**Interviewer:** What surface does this nanobody cover?

**Designer:** It covers a largely helical face of a DUF3572 domain-containing protein from Rhodobacterales, including the helix near the amino terminus. All structures and binding effects here come from computed models of the complex, not from measurements.

**Interviewer:** The target sequence is: MERQDIAQTRALQALGWLAGQDGLLDGFLHMSGASLADLRAQAQEPAFLASVLDFILQQDDWVIDCAQALGVAPQEIVDARAILGGGDLRHWT

The starting nanobody is: QLQLVESGGGLVQAGGSMRLSCAASRNIRDYVVGWHRQAPGKQRELVAKIFRLFTIYADSVKGRFTISRDNTKNTVYLQMNSLKVEDTAVYYCAAMEPSSSDPYWGQGTQVTVSS

This is the structural model for those sequences.
Amino acid sequence: MERQDIAQTRALQALGWLAGQDGLLDGFLHMSGASLADLRAQAQEPAFLASVLDFILQQDDWVIDCAQALGVAPQEIVDARAILGGGDLRHWT
Amino acid sequence: QLQLVESGGGLVQAGGSMRLSCAASRNIRDYVVGWHRQAPGKQRELVAKIFRLFTIYADSVKGRFTISRDNTKNTVYLQMNSLKVEDTAVYYCAAMEPSSSDPYWGQGTQVTVSS
Repeated sequence: MERQDIAQTRALQALGWLAGQDGLLDGFLHMSGASLADLRAQAQEPAFLASVLDFILQQDDWVIDCAQALGVAPQEIVDARAILGGGDLRHWT
Repeated sequence: QLQLVESGGGLVQAGGSMRLSCAASRNIRDYVVGWHRQAPGKQRELVAKIFRLFTIYADSVKGRFTISRDNTKNTVYLQMNSLKVEDTAVYYCAAMEPSSSDPYWGQGTQVTVSS
């Protein structure tokens, strides 16, 4: 699979994980101005998927928990964000 | 080991409709499942993917194709409407489990759209 396709899949999996995290999901919806209905409608938009990853990347614990649930290294979350393009947030600690 | 079997391909007139099926040998509710296609002399390209209630489509098929799933049958569908000659390709089902970046692939099904 192409790098963009893998990055999109990682972001989609991260969205699926976030949707199961009641407290974090509420935080994302508040920050982004999105509704629950928007999650389905915008999942195909690269900018929306990037915003999901940007939200998760705000906290090291969230990145670690997400990556563990996905069975991937935390770096794959960072790399997926970079490959999707847009924003300039590429830091996690 | 997961096995994927595509079906439903064949010959169809431009403007027509066709439904592809991808039957999995076991439960795939936690997999990201997608349809890819490869036309002669071209690279394989993503057509659509589905994960839970989320769907993604290639720009070239948005509004014409619909991906869906039936978890009781371990089956993912691709409904193709308003078919064009450029939709002619071998269509492959792919399923990626959560912890992998190497998907399982089906053998493919030929879709031929005649004008």

Numbering runs sequentially along each chain, without an antibody scheme. What does Leu53Glu do in the binder's CDR2 loop?

**Designer:** Leu53 rests against target Arg40. The substitution is expected to enhance affinity, and this variant becomes the reference, the best design so far. Glutamate also lies against Arg40, and their opposite charges probably help, although no salt bridge is evident.

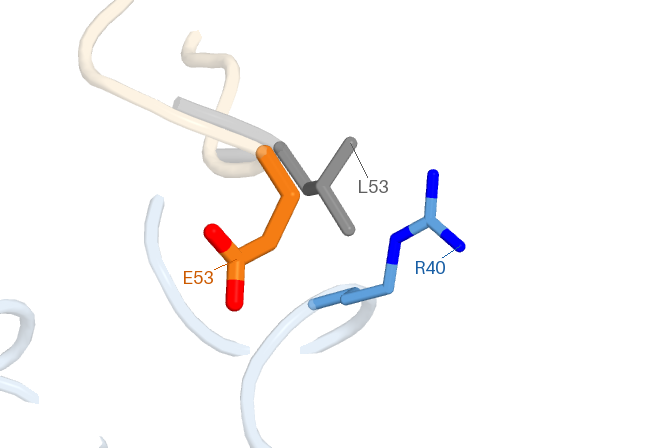
Leu53Glu beside target Arg40, with the old side chain gray, the new one orange and the target blue. Each close-up shows one of several predicted models, with close polar atoms joined by dashes; the text follows the consensus of the predictions, so the two can differ.

**Interviewer:** And Ser101Thr, in CDR3?

**Designer:** Ser101 touches target Ile6. Predicted affinity is essentially unchanged, so the reference stays. Threonine keeps that contact, and its extra methyl group apparently adds little.

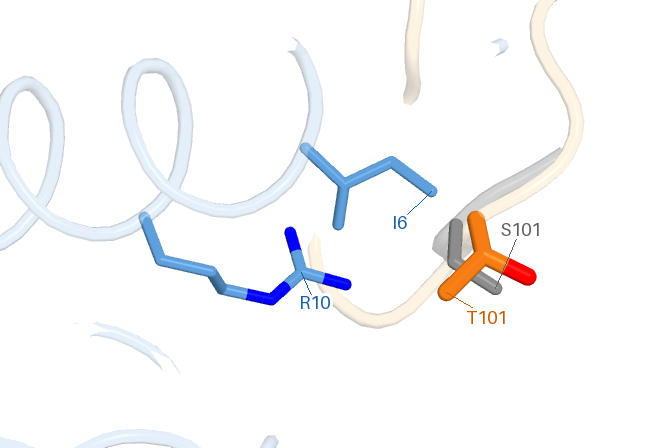
Ser101Thr with target Ile6 and Arg10.

**Interviewer:** What about Ser99Gly, in the same loop?

**Designer:** Ser99 sits against target Gly71. Predicted affinity increases, and glycine is carried forward. Its backbone hydrogen-bonds to that of target Leu70, perhaps because losing the side chain lets the loop bend closer.

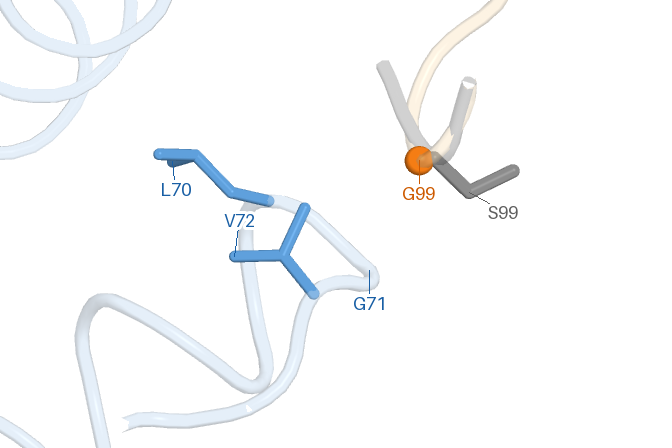
Ser99Gly with target Leu70, Gly71 and Val72.

**Interviewer:** How does Pro103Leu fare?

**Designer:** Pro103, in CDR3, contacts target Met1. Leucine is predicted to be tolerated, without benefit, and is not kept. It still meets Met1. Binder Phe51 and Phe54 gain contacts around target Gly16, while binder Lys49 loses its salt bridge to Asp5, so the effects may cancel.

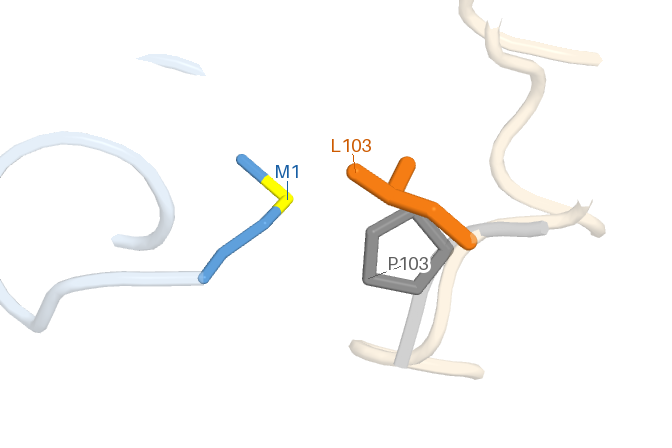
Pro103Leu with target Met1.

**Interviewer:** What happens with Thr55Ala, Met96Leu, Ser101Thr and Asp102Glu together?

**Designer:** In CDR2, Thr55 grazes target Ala43 and Gln44. In CDR3, Met96 touches target Met1, Ser101 touches Ile6, and Asp102 has no lasting partner. The variant outperforms the reference in silico and replaces it.

Those contacts persist, and Glu102 brushes Met1. Binder Phe51 and Phe54 gain contact with target Gly16, while Lys49 settles against Gln8 and loses its Asp5 salt bridge. Both Lys49 and Phe54 leave target Leu12. This comparison cannot credit any single substitution.

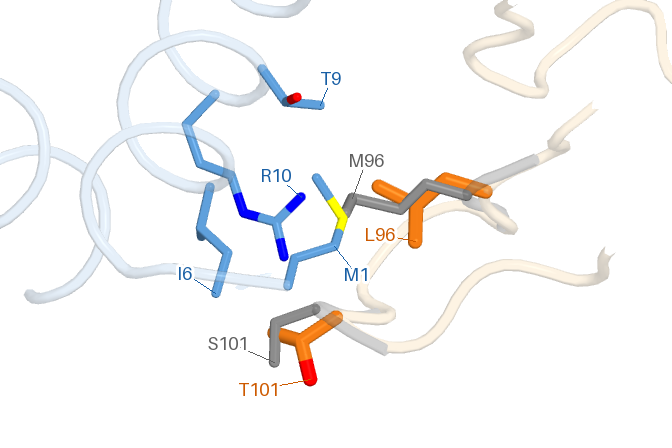
Met96Leu and Ser101Thr with target Met1, Ile6, Thr9 and Arg10.

**Interviewer:** And Lys49Gln, Glu53Gln, Phe54Gly and Gly99Ser?

**Designer:** In CDR2, Lys49 hydrogen-bonds to target Gln8, Thr9 and the Asp5 backbone, and Phe54 nestles among target Leu15, Gly16, Ala19, Leu39, Arg40 and Ala43. Glu53 meets Arg40, and Gly99 bonds to Leu70. Predicted affinity decreases sharply, and the reference stands. The model cannot place this variant reliably, so its contacts are unknown. Removing both the aromatic ring and the lysine is a plausible cause.

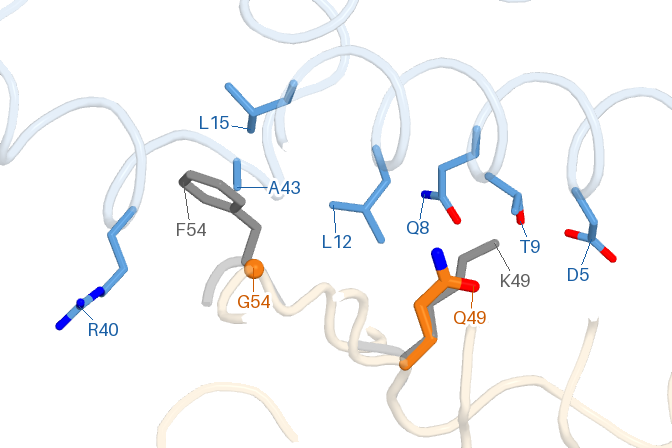
Phe54Gly and Lys49Gln, laid onto the reference pose, with target residues including Asp5, Gln8, Leu15 and Arg40.

**Interviewer:** What does Ser100Glu do?

**Designer:** Ser100, in CDR3, hydrogen-bonds through its backbone to target Arg10. Predicted binding holds level, so serine stays. Glutamate makes the same bond, which may explain why the side chain matters little.

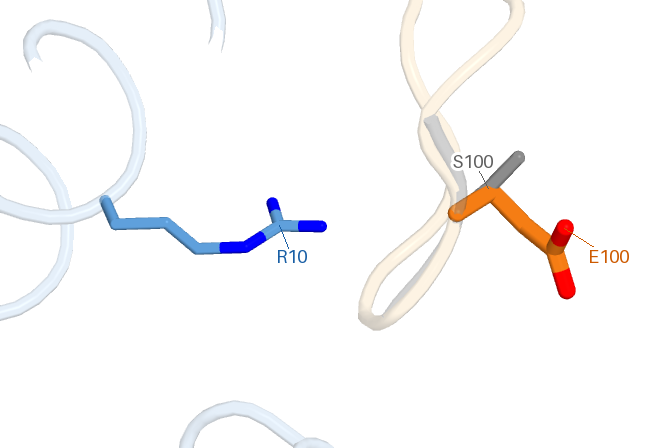
Ser100Glu with target Arg10.

**Interviewer:** How about Glu53Leu, Gly99Ser, Thr101Ser and Glu102Arg?

**Designer:** The outgoing residues meet target Arg40, Leu70, Ile6 and, faintly, Met1, respectively. The combination is predicted to be very damaging and is dropped. Leu53 only skims Arg40, Ser99 lacks the Leu70 bond, Ser101 retains Ile6, and Arg102 finds no stable partner. Binder Arg52 stops resting on target Gly16, while the backbone of binder Tyr57 gains a hydrogen bond to Gln44. Reversing two earlier gains probably contributes.

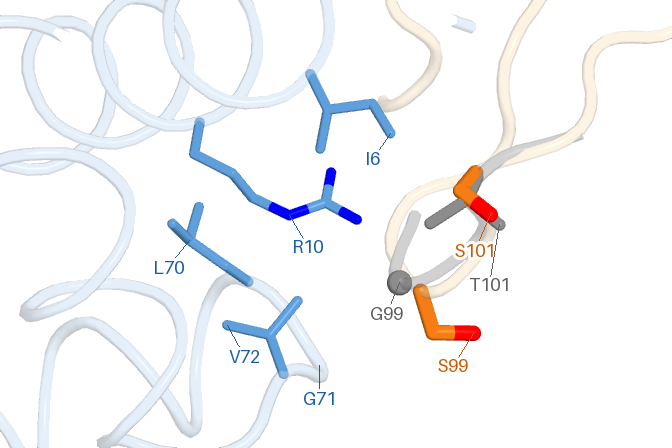
Gly99Ser and Thr101Ser with target Ile6, Arg10, Leu70, Gly71 and Val72.

**Interviewer:** What comes of Tyr31Phe, Ala55Pro, Leu96Trp and Thr101Ser?

**Designer:** Tyr31, in CDR1, has no consistent target contact. Ala55 grazes Ala43 and Gln44, Leu96 meets Met1, and Thr101 meets Ile6. This variant greatly underperforms in silico and is set aside.

Phe31 remains unengaged, Pro55 makes only glancing contacts, Trp96 keeps Met1, and Ser101 merely brushes Arg10. The Tyr57 bond appears, but binder Ser100 loses its bond to Arg10 and Pro103 leaves Met1. Bulky tryptophan may displace CDR3, though its effect is not isolated.

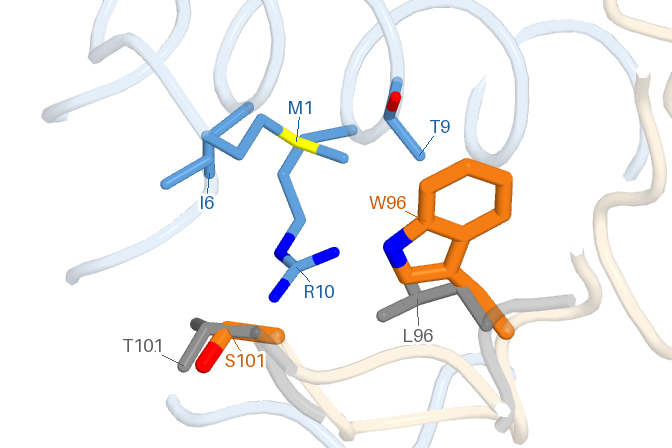
Leu96Trp and Thr101Ser with target Met1, Ile6, Thr9 and Arg10.

**Interviewer:** And Phe54Thr alone?

**Designer:** Phe54 spans the target patch between Leu15 and Leu39. Threonine is expected to reduce affinity greatly, so phenylalanine stays. Thr54 reaches only target Leu12, although the Tyr57 bond forms again. A small polar side chain seems unable to cover this mostly hydrophobic surface.

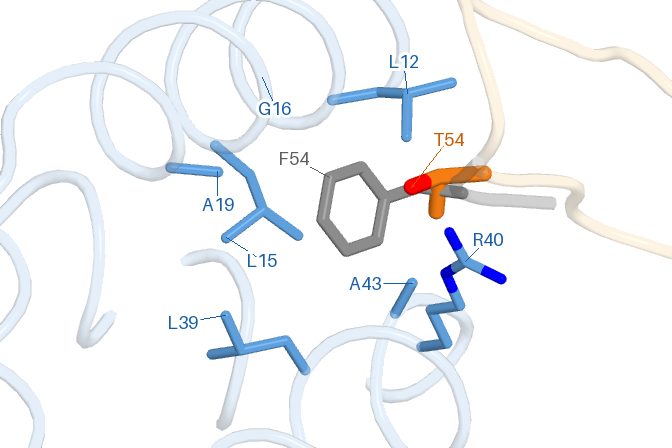
Phe54Thr with target Leu12, Leu15, Gly16, Ala19, Leu39, Arg40 and Ala43.

**Interviewer:** What about Thr101Trp?

**Designer:** Thr101 lies against target Ile6. Tryptophan is predicted to diminish binding and is not adopted. It keeps Ile6 and reaches target Glu76, while binder Glu102 hydrogen-bonds to the Met1 backbone. These added contacts do not explain the decline.

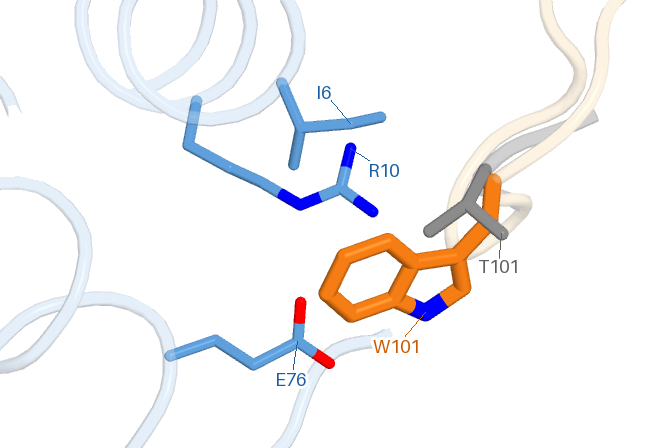
Thr101Trp with target Ile6, Arg10 and Glu76.

**Interviewer:** How does Leu96Phe compare?

**Designer:** Leu96 touches target Met1. Predicted affinity decreases steeply, leaving the reference in place. Phenylalanine also touches Met1, and the Tyr57 bond appears, so the contacts offer no clear cause. The rigid ring may fit less well.

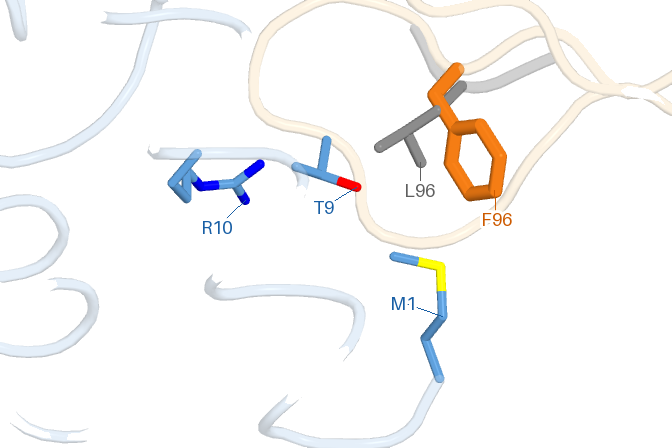
Leu96Phe with target Met1, Thr9 and Arg10.

**Interviewer:** And Lys49Asp?

**Designer:** Lys49 hydrogen-bonds to target Gln8, Thr9 and the Asp5 backbone. Aspartate is predicted to be severely damaging, so lysine remains. Asp49 holds no lasting contact. It is shorter, cannot donate those bonds, and may be repelled by target Asp5.

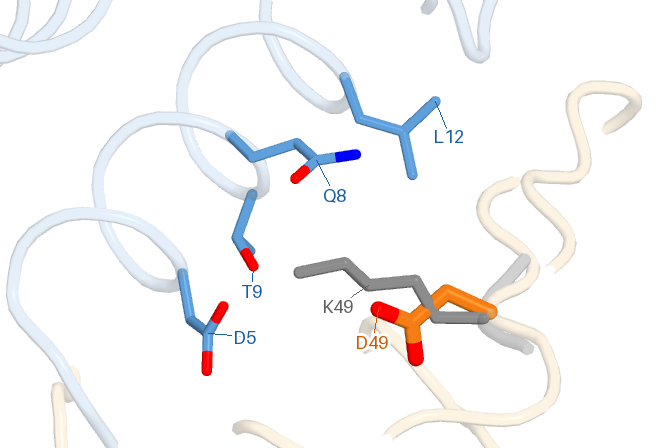
Lys49Asp with target Asp5, Gln8, Thr9 and Leu12.

**Interviewer:** What does Leu96Met do?

**Designer:** It restores the starting residue where leucine meets target Met1. The variant underperforms in silico and is not kept, even though methionine touches both Met1 and Thr9. This suggests that leucine contributes to the earlier combined gain, perhaps because a compact branched shape fits better than a flexible chain or a ring.

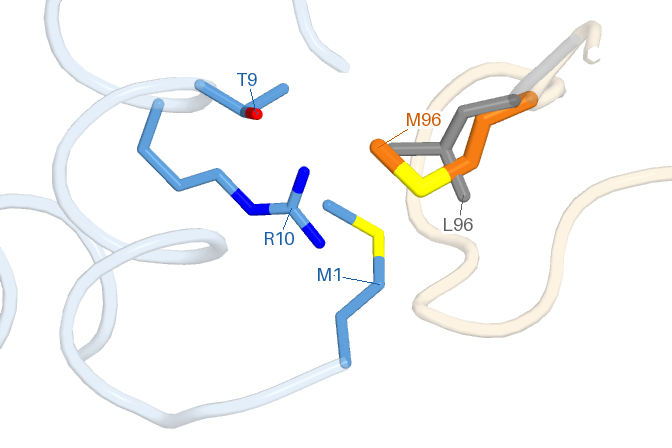
Leu96Met with target Met1, Thr9 and Arg10.

**Interviewer:** How do Phe51Ile, Arg52Lys, Leu96Val and Gly99Arg fare together?

**Designer:** In CDR2, Phe51 covers target Leu12, Gln13 and Gly16, while Arg52 rests on Gly16 and hydrogen-bonds to its backbone. Leu96 meets Met1, and Gly99 bonds to Leu70. The set is expected to reduce affinity drastically and is discarded. No dependable arrangement of the complex emerges. Both loops may be disturbed, but no single substitution can be blamed.

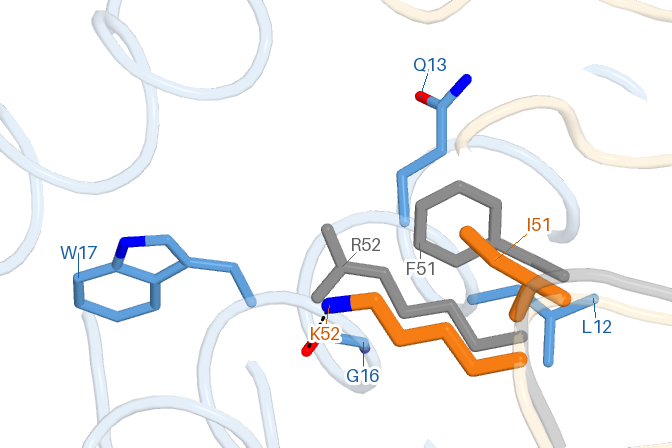
Phe51Ile and Arg52Lys with target Leu12, Gln13, Gly16 and Trp17.

**Interviewer:** And Glu53Tyr?

**Designer:** Glu53 lies against target Arg40. Tyrosine is predicted to diminish binding markedly, so glutamate stays. Tyr53 scarcely reaches Arg40, the binder shifts, and its Arg52 no longer rests on Gly16. Lost charge and added bulk may both contribute.

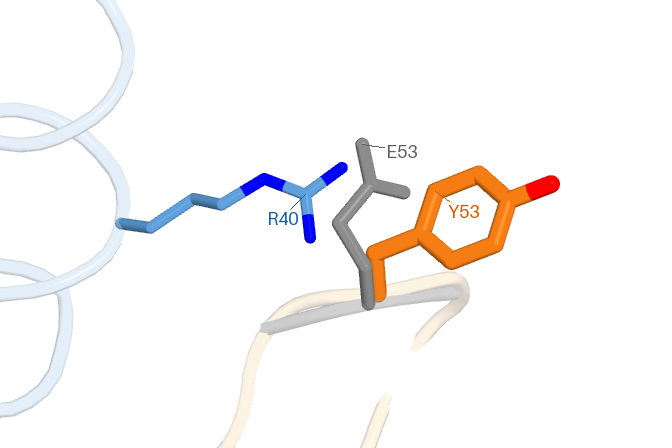
Glu53Tyr with target Arg40.

**Interviewer:** Which design is best overall?

**Designer:** The reference carrying Leu53Glu, Thr55Ala, Met96Leu, Ser99Gly, Ser101Thr and Asp102Glu. It far outperforms the starting nanobody in silico, and its interface is modelled with confidence.

Its sequence is: QLQLVESGGGLVQAGGSMRLSCAASRNIRDYVVGWHRQAPGKQRELVAKIFREFAIYADSVKGRFTISRDNTKNTVYLQMNSLKVEDTAVYYCAALEPGSTEPYWGQGTQVTVSS

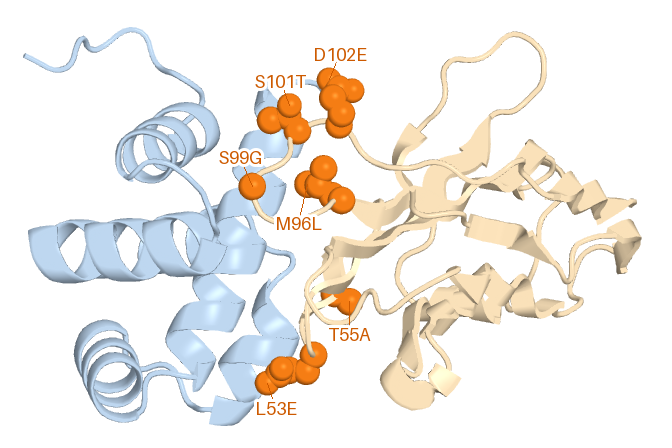
The final complex, with the target pale blue, the binder pale orange and side chains that differ from the start as orange spheres.

**Interviewer:** So what does this target want from a binder?

**Designer:** In CDR2, the predictions favor Lys49 donating hydrogen bonds to the target's first helix, aromatic Phe54 covering the hydrophobic patch, and acidic Glu53 beside target Arg40. Binder Val32, Phe51, Arg52 and Ile56 also line the interface, though none is varied alone.

In CDR3, they favor compact, aliphatic Leu96 against target Met1 and Gly99 for backbone pairing with Leu70. Position 100 accepts serine or glutamate, 101 serine or threonine, and 103 proline or leucine.

They argue against aromatic residues at 53, 96 and 101, a small side chain at 54 and a negative charge at 49. Extra contacts alone are a poor guide, since several variants gain them while predicted affinity falls.